# Side-chain swaps in a minibinder against a Paenibacillus DUF4145 protein

The target was a DUF4145 domain-containing protein from an unclassified Paenibacillus.

Target sequence: METLSEKLYCQRCKRHTNHHTLSKDNVSLTYTISSSYYDDYQFHDEYHIVQCLGCDNVCFANVYSGDDCQAVDENGHLFYDTTYTVYPEEPKREVVNKKMFHQVNNFTNVPTFINQVYHEVVASFNTEANLLPAAGLRTIVEAICKDIKVSDGFVYKEDGTHVEKDGEKVRSNNLQGKINGLQELGIITLPQRNILHQVRKLGNYAVHEIEFPKRRTIRLGIEIIEKTLENIYELDKYDLAISK

Starting binder: DEEEILKFFEKLFDLFLDYAEDLLEKRGDDDDDDDDDDEFVERYLSTQAEGFLKILAQALRRYRRRRRRRRRR

A model of the two together, with the target as the first chain:
């Protein structure tokens, strides 16, 4: 039995859950069709019976990659993505009223503009838009930097060392630099900085590419932004009632 | 070939029914609303049968598309 790398919609749980493939007597209940080495059309196609790890419900899954699943990376290069499809399918029309899998957080201390953009991001995600939510997450990060008045930060190489020019450390006023500047001022931790760079890259992809991120990726980006807003603006609202 | 695909999906559905029978027995044992058991089972099986037909149709559609590509080449 093998757990699938992507969560699938479970009709019984009414949400996406982890699933594993079923086997009987050490024989996988999986049918595989793939191209031969010599075919011009390359593909790999799997059909499974899978079981929800949350409620034991059993359903059907297809895991497919091939020439018709091409996507374009940030450098314009083609790559092949894997498509996971569950049957019975996630209900689309009836979910409009109940599939709001992303509940809006009610922030108290978040600046008005940032809160407004956040609500628009969640609303657009819930109406199945993909471009607007991803671009909106980047806008929120920009607005945080502006609100805190961080305008630049150091630039780093892939190995984590500073980029230098003429013996001096280079600073940048683009969003990459601003996120680093948040960390330099102690507004965010190093792990939070790394997470926010993932949100920046997601927003760059959405704005400059003809293909949109997967909905799962966008939802994770929303969650990251919610935690960031909570950590920057909302921690002082908590009181554990512990004596000073 | 297409007949191999059909035979696999027939086996797949038969095995699904074996697993579903166990799941449906657990629901019957725990359910205090006996009047609703037949309706639940009918809806569950109907939903799963619809899903099965769709995944089979998708598999056949892909097979036929691949066969057309080979003939054009």
């Amino acid at each position: 039995m093998e757990t699938l790398s992507e969560k699938l919609y479970c009709q019984r749980c009414k949400r996406h859950t982890n699933h594993h493939t079923l086997s009987k007597d050490n024989v996988s209940l999986t049918y595989t069709i793939s191209s031969s080495y010599y075919d011009d059309y390359q593909f790999h196609d799997e059909y499974h019976i899978v079981q929800c790890l949350g409620c034991d419900n059993v359903c059907f899954a297809n895991v497919y990659s091939g020439d018709d699943c091409q996507a374009v990376d940030e450098n314009g290069h083609l790559f092949y993505d894997t498509t996971y499809t569950v049957y019975p399918e996630e209900p689309k029309r009836e979910v409009v009223n109940k599939k709001m899998f992303h509940q809006v957080n009610n922030f108290t201390n978040v600046p008005t503009f940032i809160n407004q953009v956040y609500h628009e991001v969640v609303a657009s995600f819930n109406t199945e838009a993909n471009l607007l939510p991803a671009a909106g997450l980047r806008t929120i990060v920009e607005a945080i930097c502006k609100d805190i008045k961080v305008s630049d930060g150091f630039v780093y190489k892939e190995d984590g060392t500073h980029v230098e020019k003429d013996g001096e450390k280079v600073r940048s006023n683009n969003l990459q630099g601003k996120i680093n500047g948040l960390q330099e001022l102690g507004i965010i931790t190093l792990p939070q900085r790394n997470i926010l760079h993932q949100v920046r890259k997601l927003g760059n992809y959405a704005v400059h590419e003809i293909e949109f991120p997967k909905r799962r990726t966008i939802r994770l980006g929303i969650e990251i932004i919610e935690k960031t807003l909570e950590n920057i603006y909302e921690l002082d609202k908590y009181d554990l009632a512990i004596s000073k | 070939d297409e007949e191999e695909i059909l035979k696999f999906f027939e086996k797949l559905f038969d095995l699904f029914l074996d697993y579903a029978e166990d799941l449906l027995e657990k629901r019957g044992d725990d359910d205090d609303d006996d009047d609703d058991d037949d309706e639940f089972v009918e809806r569950y099986l109907s939903t799963q049968a619809e899903g099965f037909l769709k995944i089979l149709a998708q598999a056949l559609r892909r097979y036929r598309r691949r066969r057309r590509r080979r003939r054009r080449r």

All structures were predicted, and every verdict on binding was computed from their interfaces rather than measured.

## Step 1. Position 16

Swapping the binder's phenylalanine 16 to alanine, in the first helix, was predicted to be harmful. The ring had rested against Val58 and Phe60 on a target strand, whereas alanine's methyl group reached only Phe60. The smaller side chain probably left this hydrophobic patch underfilled. The starting sequence remained the working design.

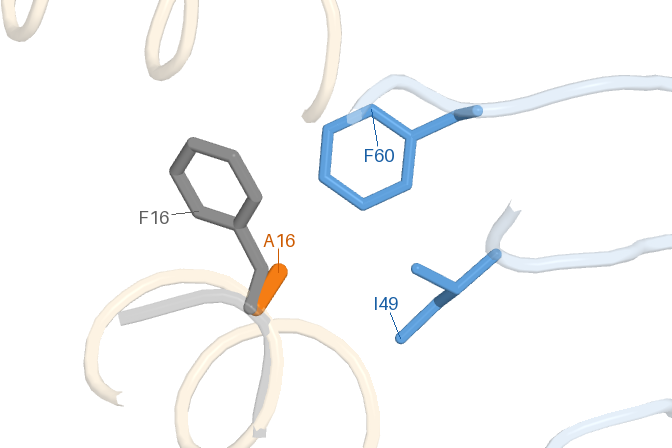
Phenylalanine 16 to alanine, with the old binder laid onto the new pose, showing the old side chain in gray, the new in orange and target Ile49 and Phe60 in blue. Here and below, any dashes link polar atoms that lie close in one sampled model; the discussion ignores those that don't recur across predictions.

## Step 2. Position 8

With phenylalanine 8 to glutamine, also in the first helix, predicted affinity rose. Phe8 had lain against the target's Thr30, Tyr31 and Tyr47, while Gln8 touched Val27 in a shifted pose. Binder Phe9 and Leu12 also gained Val27, and binder Leu15 moved from target Leu29 to Asp25. Removing the ring may have let the helix settle more favorably. This variant became the working design.

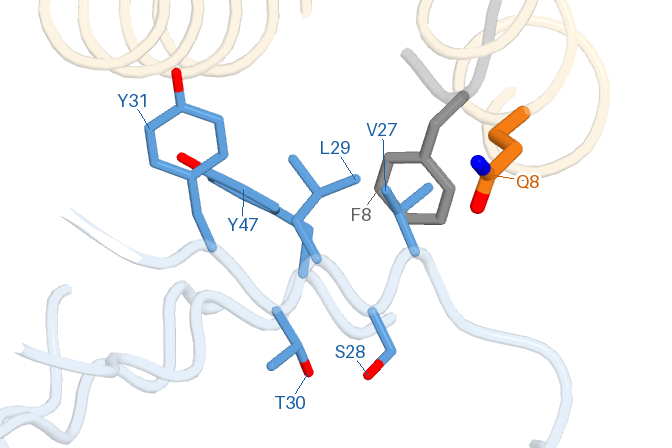
Phenylalanine 8 to glutamine, with target Val27, Thr30, Tyr31 and Tyr47.

## Step 3. Position 19

Changing tyrosine 19 to phenylalanine in the first helix was predicted to be neutral. Tyrosine had hydrogen-bonded to the backbone of target Leu22 and packed against Leu22, Ser23 and Ile49. Phenylalanine kept the packing without the bond, suggesting that the hydroxyl contributed little. Tyr19 stayed.

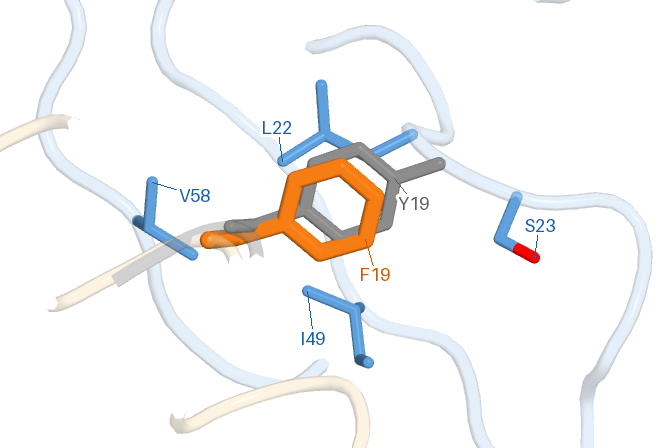
Tyrosine 19 to phenylalanine, beside target Leu22, Ser23 and Ile49.

## Step 4. Position 66

In the second helix, arginine 66 to lysine ranked about level with the working design. Arginine had touched the target's Tyr31 and Ile33 and hydrogen-bonded to Tyr64. Lysine kept Tyr31 and traded the rest for contact with Phe43 and a salt bridge to Asp67. These arrangements appeared to be of similar value, and the swap was not kept.

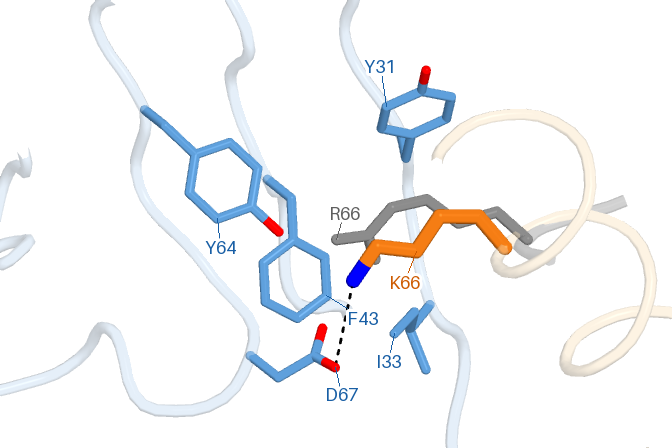
Arginine 66 to lysine, among target Tyr31, Ile33, Phe43, Tyr64 and Asp67.

## Step 5. Position 12

Predicted affinity fell sharply when leucine 12 was swapped to glutamate. From the first helix, leucine had reached into a hydrophobic cluster formed by target Val27, Tyr47, Ile49 and Phe60. The variant could not be placed on the target with confidence. Burying a carboxylate without a compensating partner is costly, which probably explained the loss. Leu12 was retained.

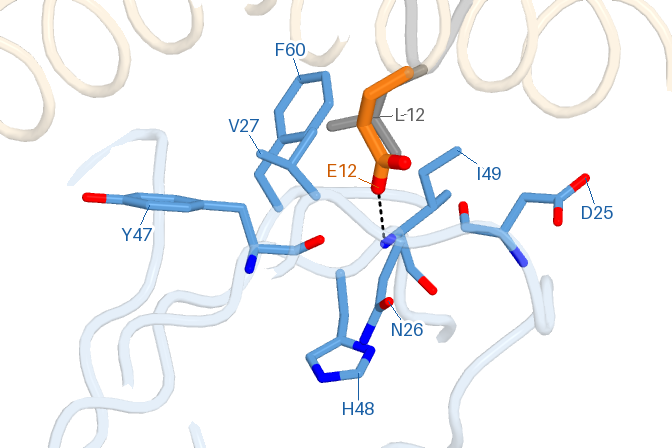
Leucine 12 to glutamate, with target Val27, Tyr47, Ile49 and Phe60.

## Step 6. Positions 12, 13, 52 and 66

A variant combining leucine 12 to glutamate, phenylalanine 13 to tyrosine, phenylalanine 52 to tyrosine and arginine 66 to aspartate scored far below the working design and was dropped. Glu12 lay against target Val27, Ile49 and Phe60 but lost Tyr47. Tyr13 made firmer contact with Phe60, while Tyr52, in the second helix, lost it. Asp66 exchanged the hydrogen bond to target Tyr64 for one to the Thr32 backbone. Glu12 had been very damaging alone and could account for the result, leaving the other swaps hard to judge.

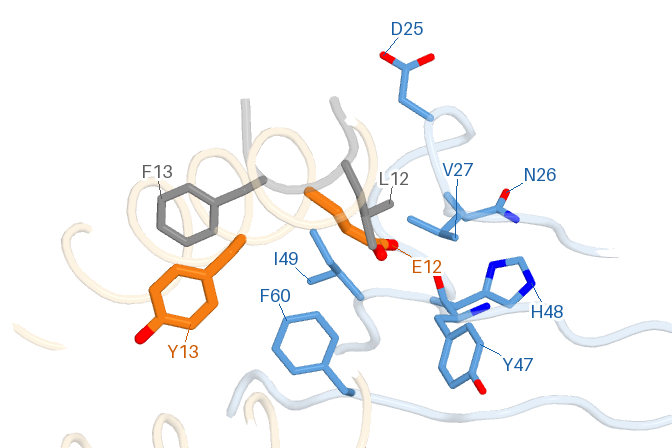
Leucine 12 to glutamate and phenylalanine 13 to tyrosine, near target Val27, Tyr47, Ile49 and Phe60.

## Step 7. Position 15

The swap of leucine 15 to tryptophan, in the first helix, was predicted to be deleterious. Leucine had touched target Asp25, and the indole instead spread over Leu22, Ser23 and Ile49. Meanwhile, binder Leu12 lost target Phe60, and binder Phe16 lost Ile49 and Val58. The large ring seemed to make its contacts at its neighbors' expense, and it was not adopted.

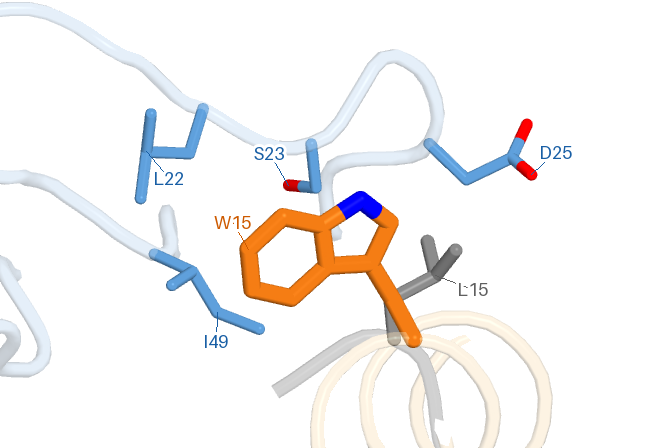
Leucine 15 to tryptophan, with target Leu22, Ser23, Asp25 and Ile49.

## Step 8. Position 9

Changing phenylalanine 9 to tyrosine ranked far worse. This first-helix ring had packed against target Val27 and Tyr47, and with tyrosine no reliable binding geometry emerged. The added hydroxyl may have lacked room or a hydrogen-bond partner, although no contacts were available to confirm this. Phe9 stayed.

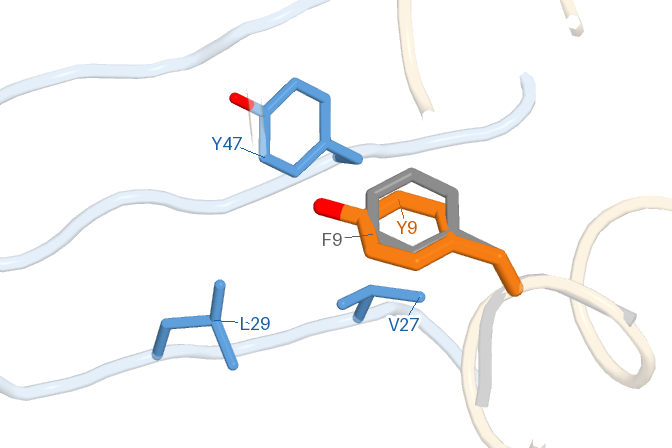
Phenylalanine 9 to tyrosine, laid onto the earlier pose beside target Val27, Leu29 and Tyr47.

## Step 9. Position 19

Swapping tyrosine 19 to methionine was predicted to be harmless but brought no gain. In a shifted pose, methionine kept target Leu22 and Ile49, gave up Ser23 and the backbone hydrogen bond, and reached Gln51 and Val58. A flexible nonpolar chain apparently served as well as a ring. The working design was unchanged.

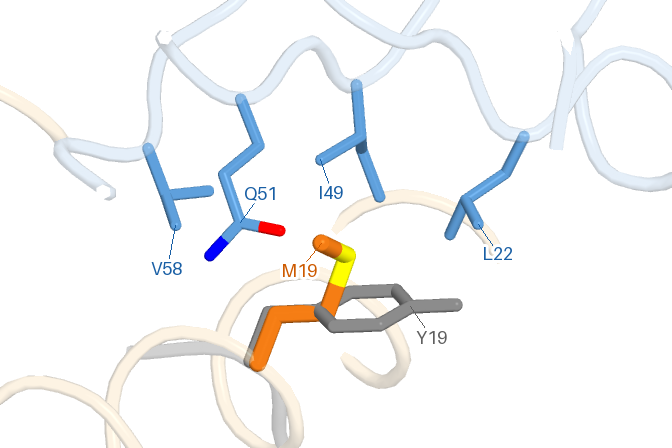
Tyrosine 19 to methionine, with the old binder laid onto the new pose near target Leu22, Ile49, Gln51 and Val58.

## Step 10. Positions 8, 27, 52 and 66

Together, glutamine 8 to glutamate, arginine 27 to glutamate, phenylalanine 52 to leucine and arginine 66 to lysine were predicted to be very harmful, and all were discarded. The complex was too uncertain for contacts to be read. Glu27, in the first helix, might have relieved repulsion from target Arg12, but the set also put a charge where Gln8 met target Val27 and removed a ring that lay on Phe60. Lys66 had been neutral alone, and the loss could not be assigned to any one swap.

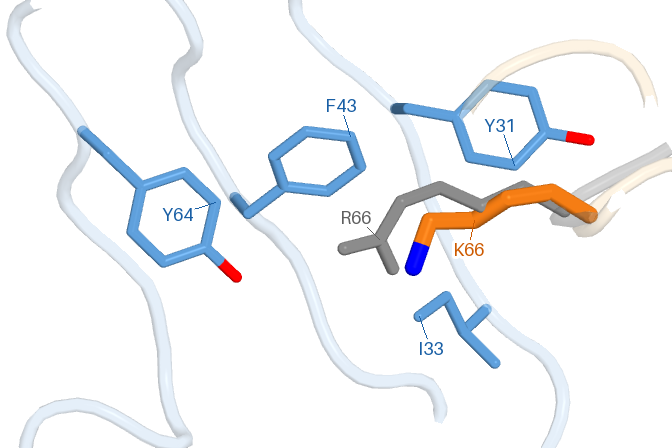
Arginine 66 to lysine, laid onto the earlier pose with target Tyr31, Ile33, Phe43 and Tyr64.

## Step 11. Positions 9, 52, 58 and 59

Predicted affinity fell steeply with phenylalanine 9 to histidine, phenylalanine 52 to valine, glutamine 58 to arginine and alanine 59 to isoleucine. No dependable pose was found. Phe9 and Phe52 had provided nonpolar packing, while in the second helix Gln58 had hydrogen-bonded to target Tyr47, Asn62 and Tyr87, and Ala59 had sat against Tyr47. Lost packing, added charge or crowding could each have contributed. None of the swaps was kept.

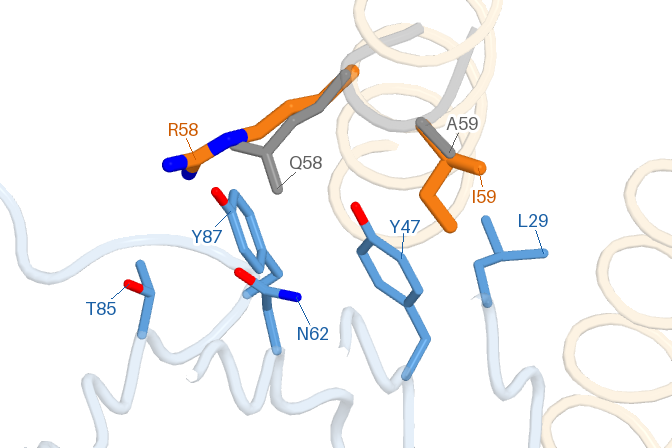
Glutamine 58 to arginine and alanine 59 to isoleucine, laid onto the earlier pose near target Tyr47, Asn62 and Tyr87.

## Step 12. Position 66

The swap of arginine 66 to tryptophan was predicted to be beneficial. Tryptophan gave up target Ile33 and the hydrogen bond to Tyr64, but stayed on Tyr31 and bonded to the backbone of Thr32. Asp66 had also bonded to that backbone, in a poorly ranked combination. The advantage may have come from pairing the bond with a broad, rigid ring against Tyr31. Trp66 joined Gln8 in the working design.

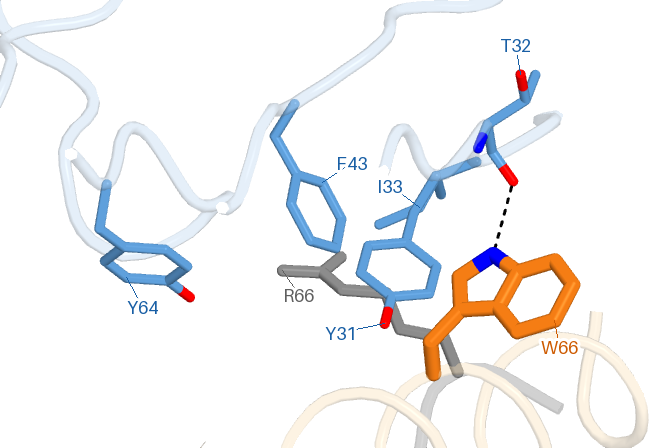
Arginine 66 to tryptophan, with target Tyr31, Thr32, Ile33 and Tyr64.

## Step 13. Positions 15, 19, 23 and 55

The combination of leucine 15 to isoleucine, tyrosine 19 to leucine, leucine 23 to methionine and isoleucine 55 to methionine scored above the working design. In the first helix, Ile15 packed against target Asp25 and Ile49, which leucine had only grazed in the preceding model. Leu19 kept Leu22 and Ile49, and Met23 kept Val58 while losing Asp56. In the second helix, Met55 preserved contact with Tyr47, Phe60 and Tyr87.

Binder Leu12 and Phe13 gained packing, although binder Lys54 lost its salt bridge to target Glu89, and Gln58 its hydrogen bonds to Tyr47 and Asn62. A better nonpolar fit plausibly outweighed these losses, but no swap could be credited individually. All four were carried forward.

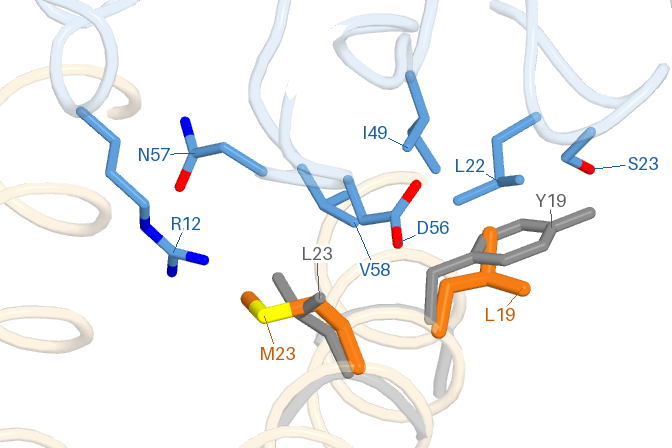
Tyrosine 19 to leucine and leucine 23 to methionine, with target Leu22, Ile49, Asp56 and Val58.

## Step 14. Positions 11, 12, 19 and 52

A variant carrying lysine 11 to methionine, leucine 12 to tryptophan, leucine 19 to histidine and phenylalanine 52 to leucine ranked far worse and was set aside. The pose shifted. In the first helix, Met11 only brushed target Asp25, as lysine had. Trp12 gained His48 but lost Asn26 and Phe60, and His19 exchanged Ile49 for Val58. Leu52 still touched Phe60. An oversized residue at 12 or a polar one at 19 may have disturbed the fit, but their effects were not separated.

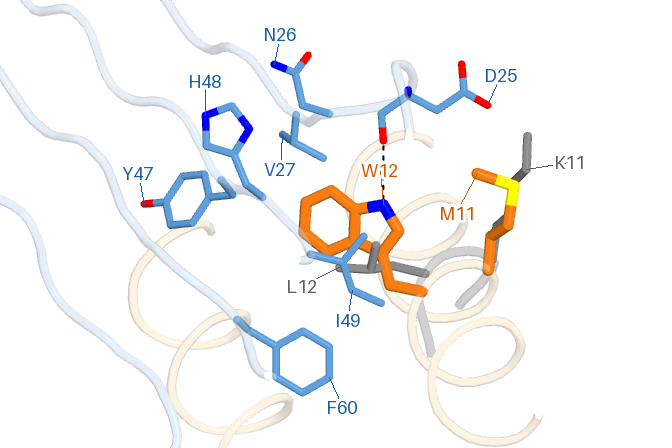
Leucine 12 to tryptophan and lysine 11 to methionine, with the old binder laid onto the new pose near target Asp25, Val27, Tyr47 and Phe60.

## Step 15. Position 13

With phenylalanine 13 to leucine, predicted affinity fell. The first-helix ring had packed against target Phe60, whereas leucine made no lasting contact with the target. Neighboring binder Leu12 lost Phe60 too. The longer reach of an aromatic side chain probably helped seat this part of the helix, and Phe13 was retained.

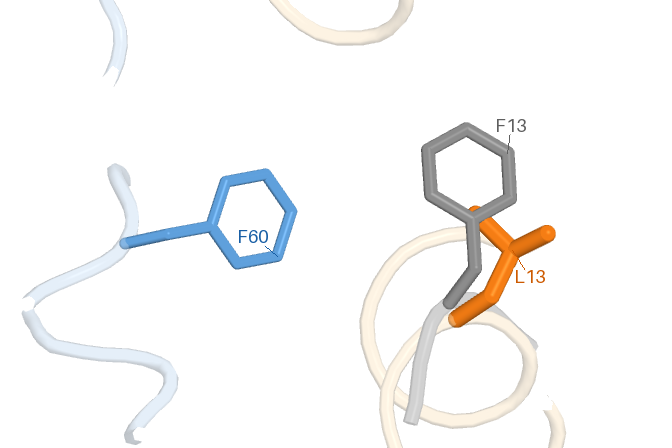
Phenylalanine 13 to leucine, beside target Phe60.

## Step 16. Position 12

Swapping leucine 12 to phenylalanine left predicted affinity essentially unchanged. The ring kept all of leucine's target partners, including Val27, Tyr47, Ile49 and Phe60, and added His48. Given the result with glutamate, this site appeared to need nonpolar character more than one exact shape. The working design kept leucine.

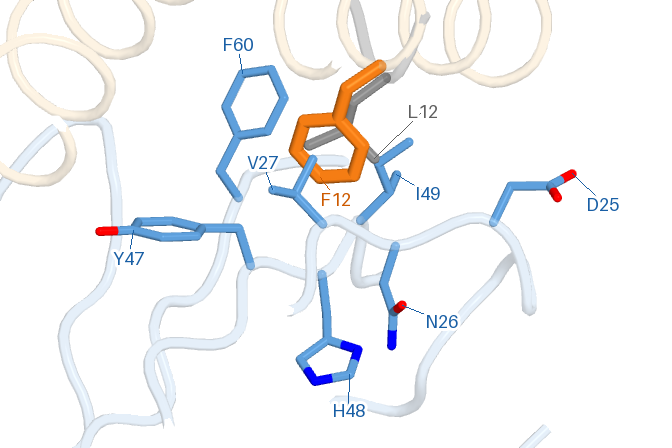
Leucine 12 to phenylalanine, with target Val27, Tyr47, His48, Ile49 and Phe60.

## Step 17. Position 8

The reversion of glutamine 8 to phenylalanine scored below the working design. The ring touched target Ser28, Leu29 and Tyr47 as well as glutamine's partner, Val27. However, binder Phe9 lost Val27, Leu12 lost Asn26, and Ile5 moved from target Leu29 to Tyr31. In agreement with step 2, a ring here seemed to compromise its neighbors' packing. Gln8 stayed.

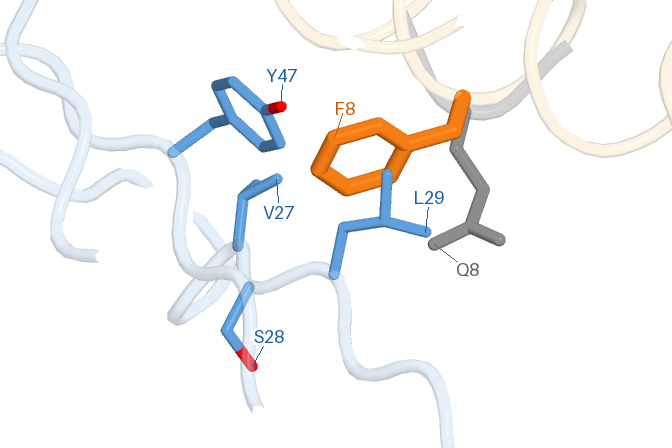
Glutamine 8 to phenylalanine, with the old binder laid onto the new pose beside target Val27, Ser28, Leu29 and Tyr47.

## Step 18. Positions 13, 48, 59 and 62

Combining phenylalanine 13 to leucine, glutamine 48 to lysine, alanine 59 to arginine and arginine 62 to isoleucine was predicted to be strongly deleterious. The binder's placement became uncertain. In the second helix, Gln48 had rested on target Cys59 and Pro88, and Ala59 on Tyr47. Arg62 had formed a salt bridge to Asp45 and hydrogen bonds to Tyr47 and Asn62, which an isoleucine side chain cannot make. Leu13 had been harmful alone, but the other swaps' shares were unknown. The variant was not kept.

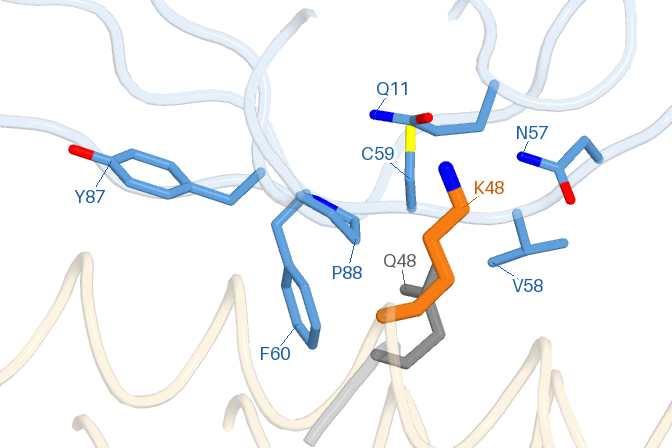
Glutamine 48 to lysine, laid onto the earlier pose with target Cys59, Tyr87 and Pro88.

## The resulting design

The best design was the one from step 13, carrying Gln8, Ile15, Leu19, Met23, Met55 and Trp66. It ranked far better than the starting binder, and its interface was predicted with confidence.

Final binder: DEEEILKQFEKLFDIFLDLAEDMLEKRGDDDDDDDDDDEFVERYLSTQAEGFLKMLAQALRRYRRWRRRRRRR

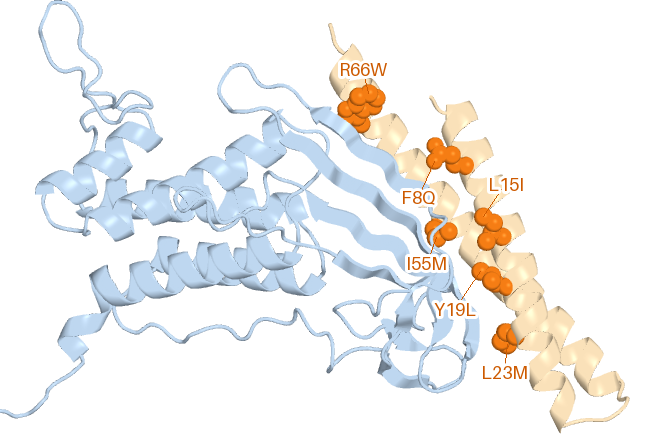
The whole final complex, with the target in pale blue, the binder in pale orange and side chains that differ from the start as orange spheres.

## What the predictions favored

The predictions favored nonpolar coverage of the target's strand residues Val27, Tyr47, Ile49, Val58 and Phe60. Binder positions 9, 12, 13 and 16 carried much of it, with phenylalanine preferred at 9, 13 and 16, and leucine or phenylalanine at 12. Position 19 accepted varied hydrophobic side chains against target Leu22 and Ile49. Glutamine suited position 8, and Ile15, Met23 and Met55 were favored as a group with Leu19.

In the second helix, tryptophan was preferred at 66, against target Tyr31 and the Thr32 backbone. Phe52 on target Phe60, the small Ala59 on Tyr47 and Arg62 paired with Asp45 seemed worth preserving, although they were changed only in combinations.

The predictions disfavored a negative charge at 12, a hydroxyl on the ring at 9, smaller side chains at 13 and 16, and bulky rings at 8 and 15. Extra contacts at one position did not improve predicted binding when they cost neighboring residues their packing.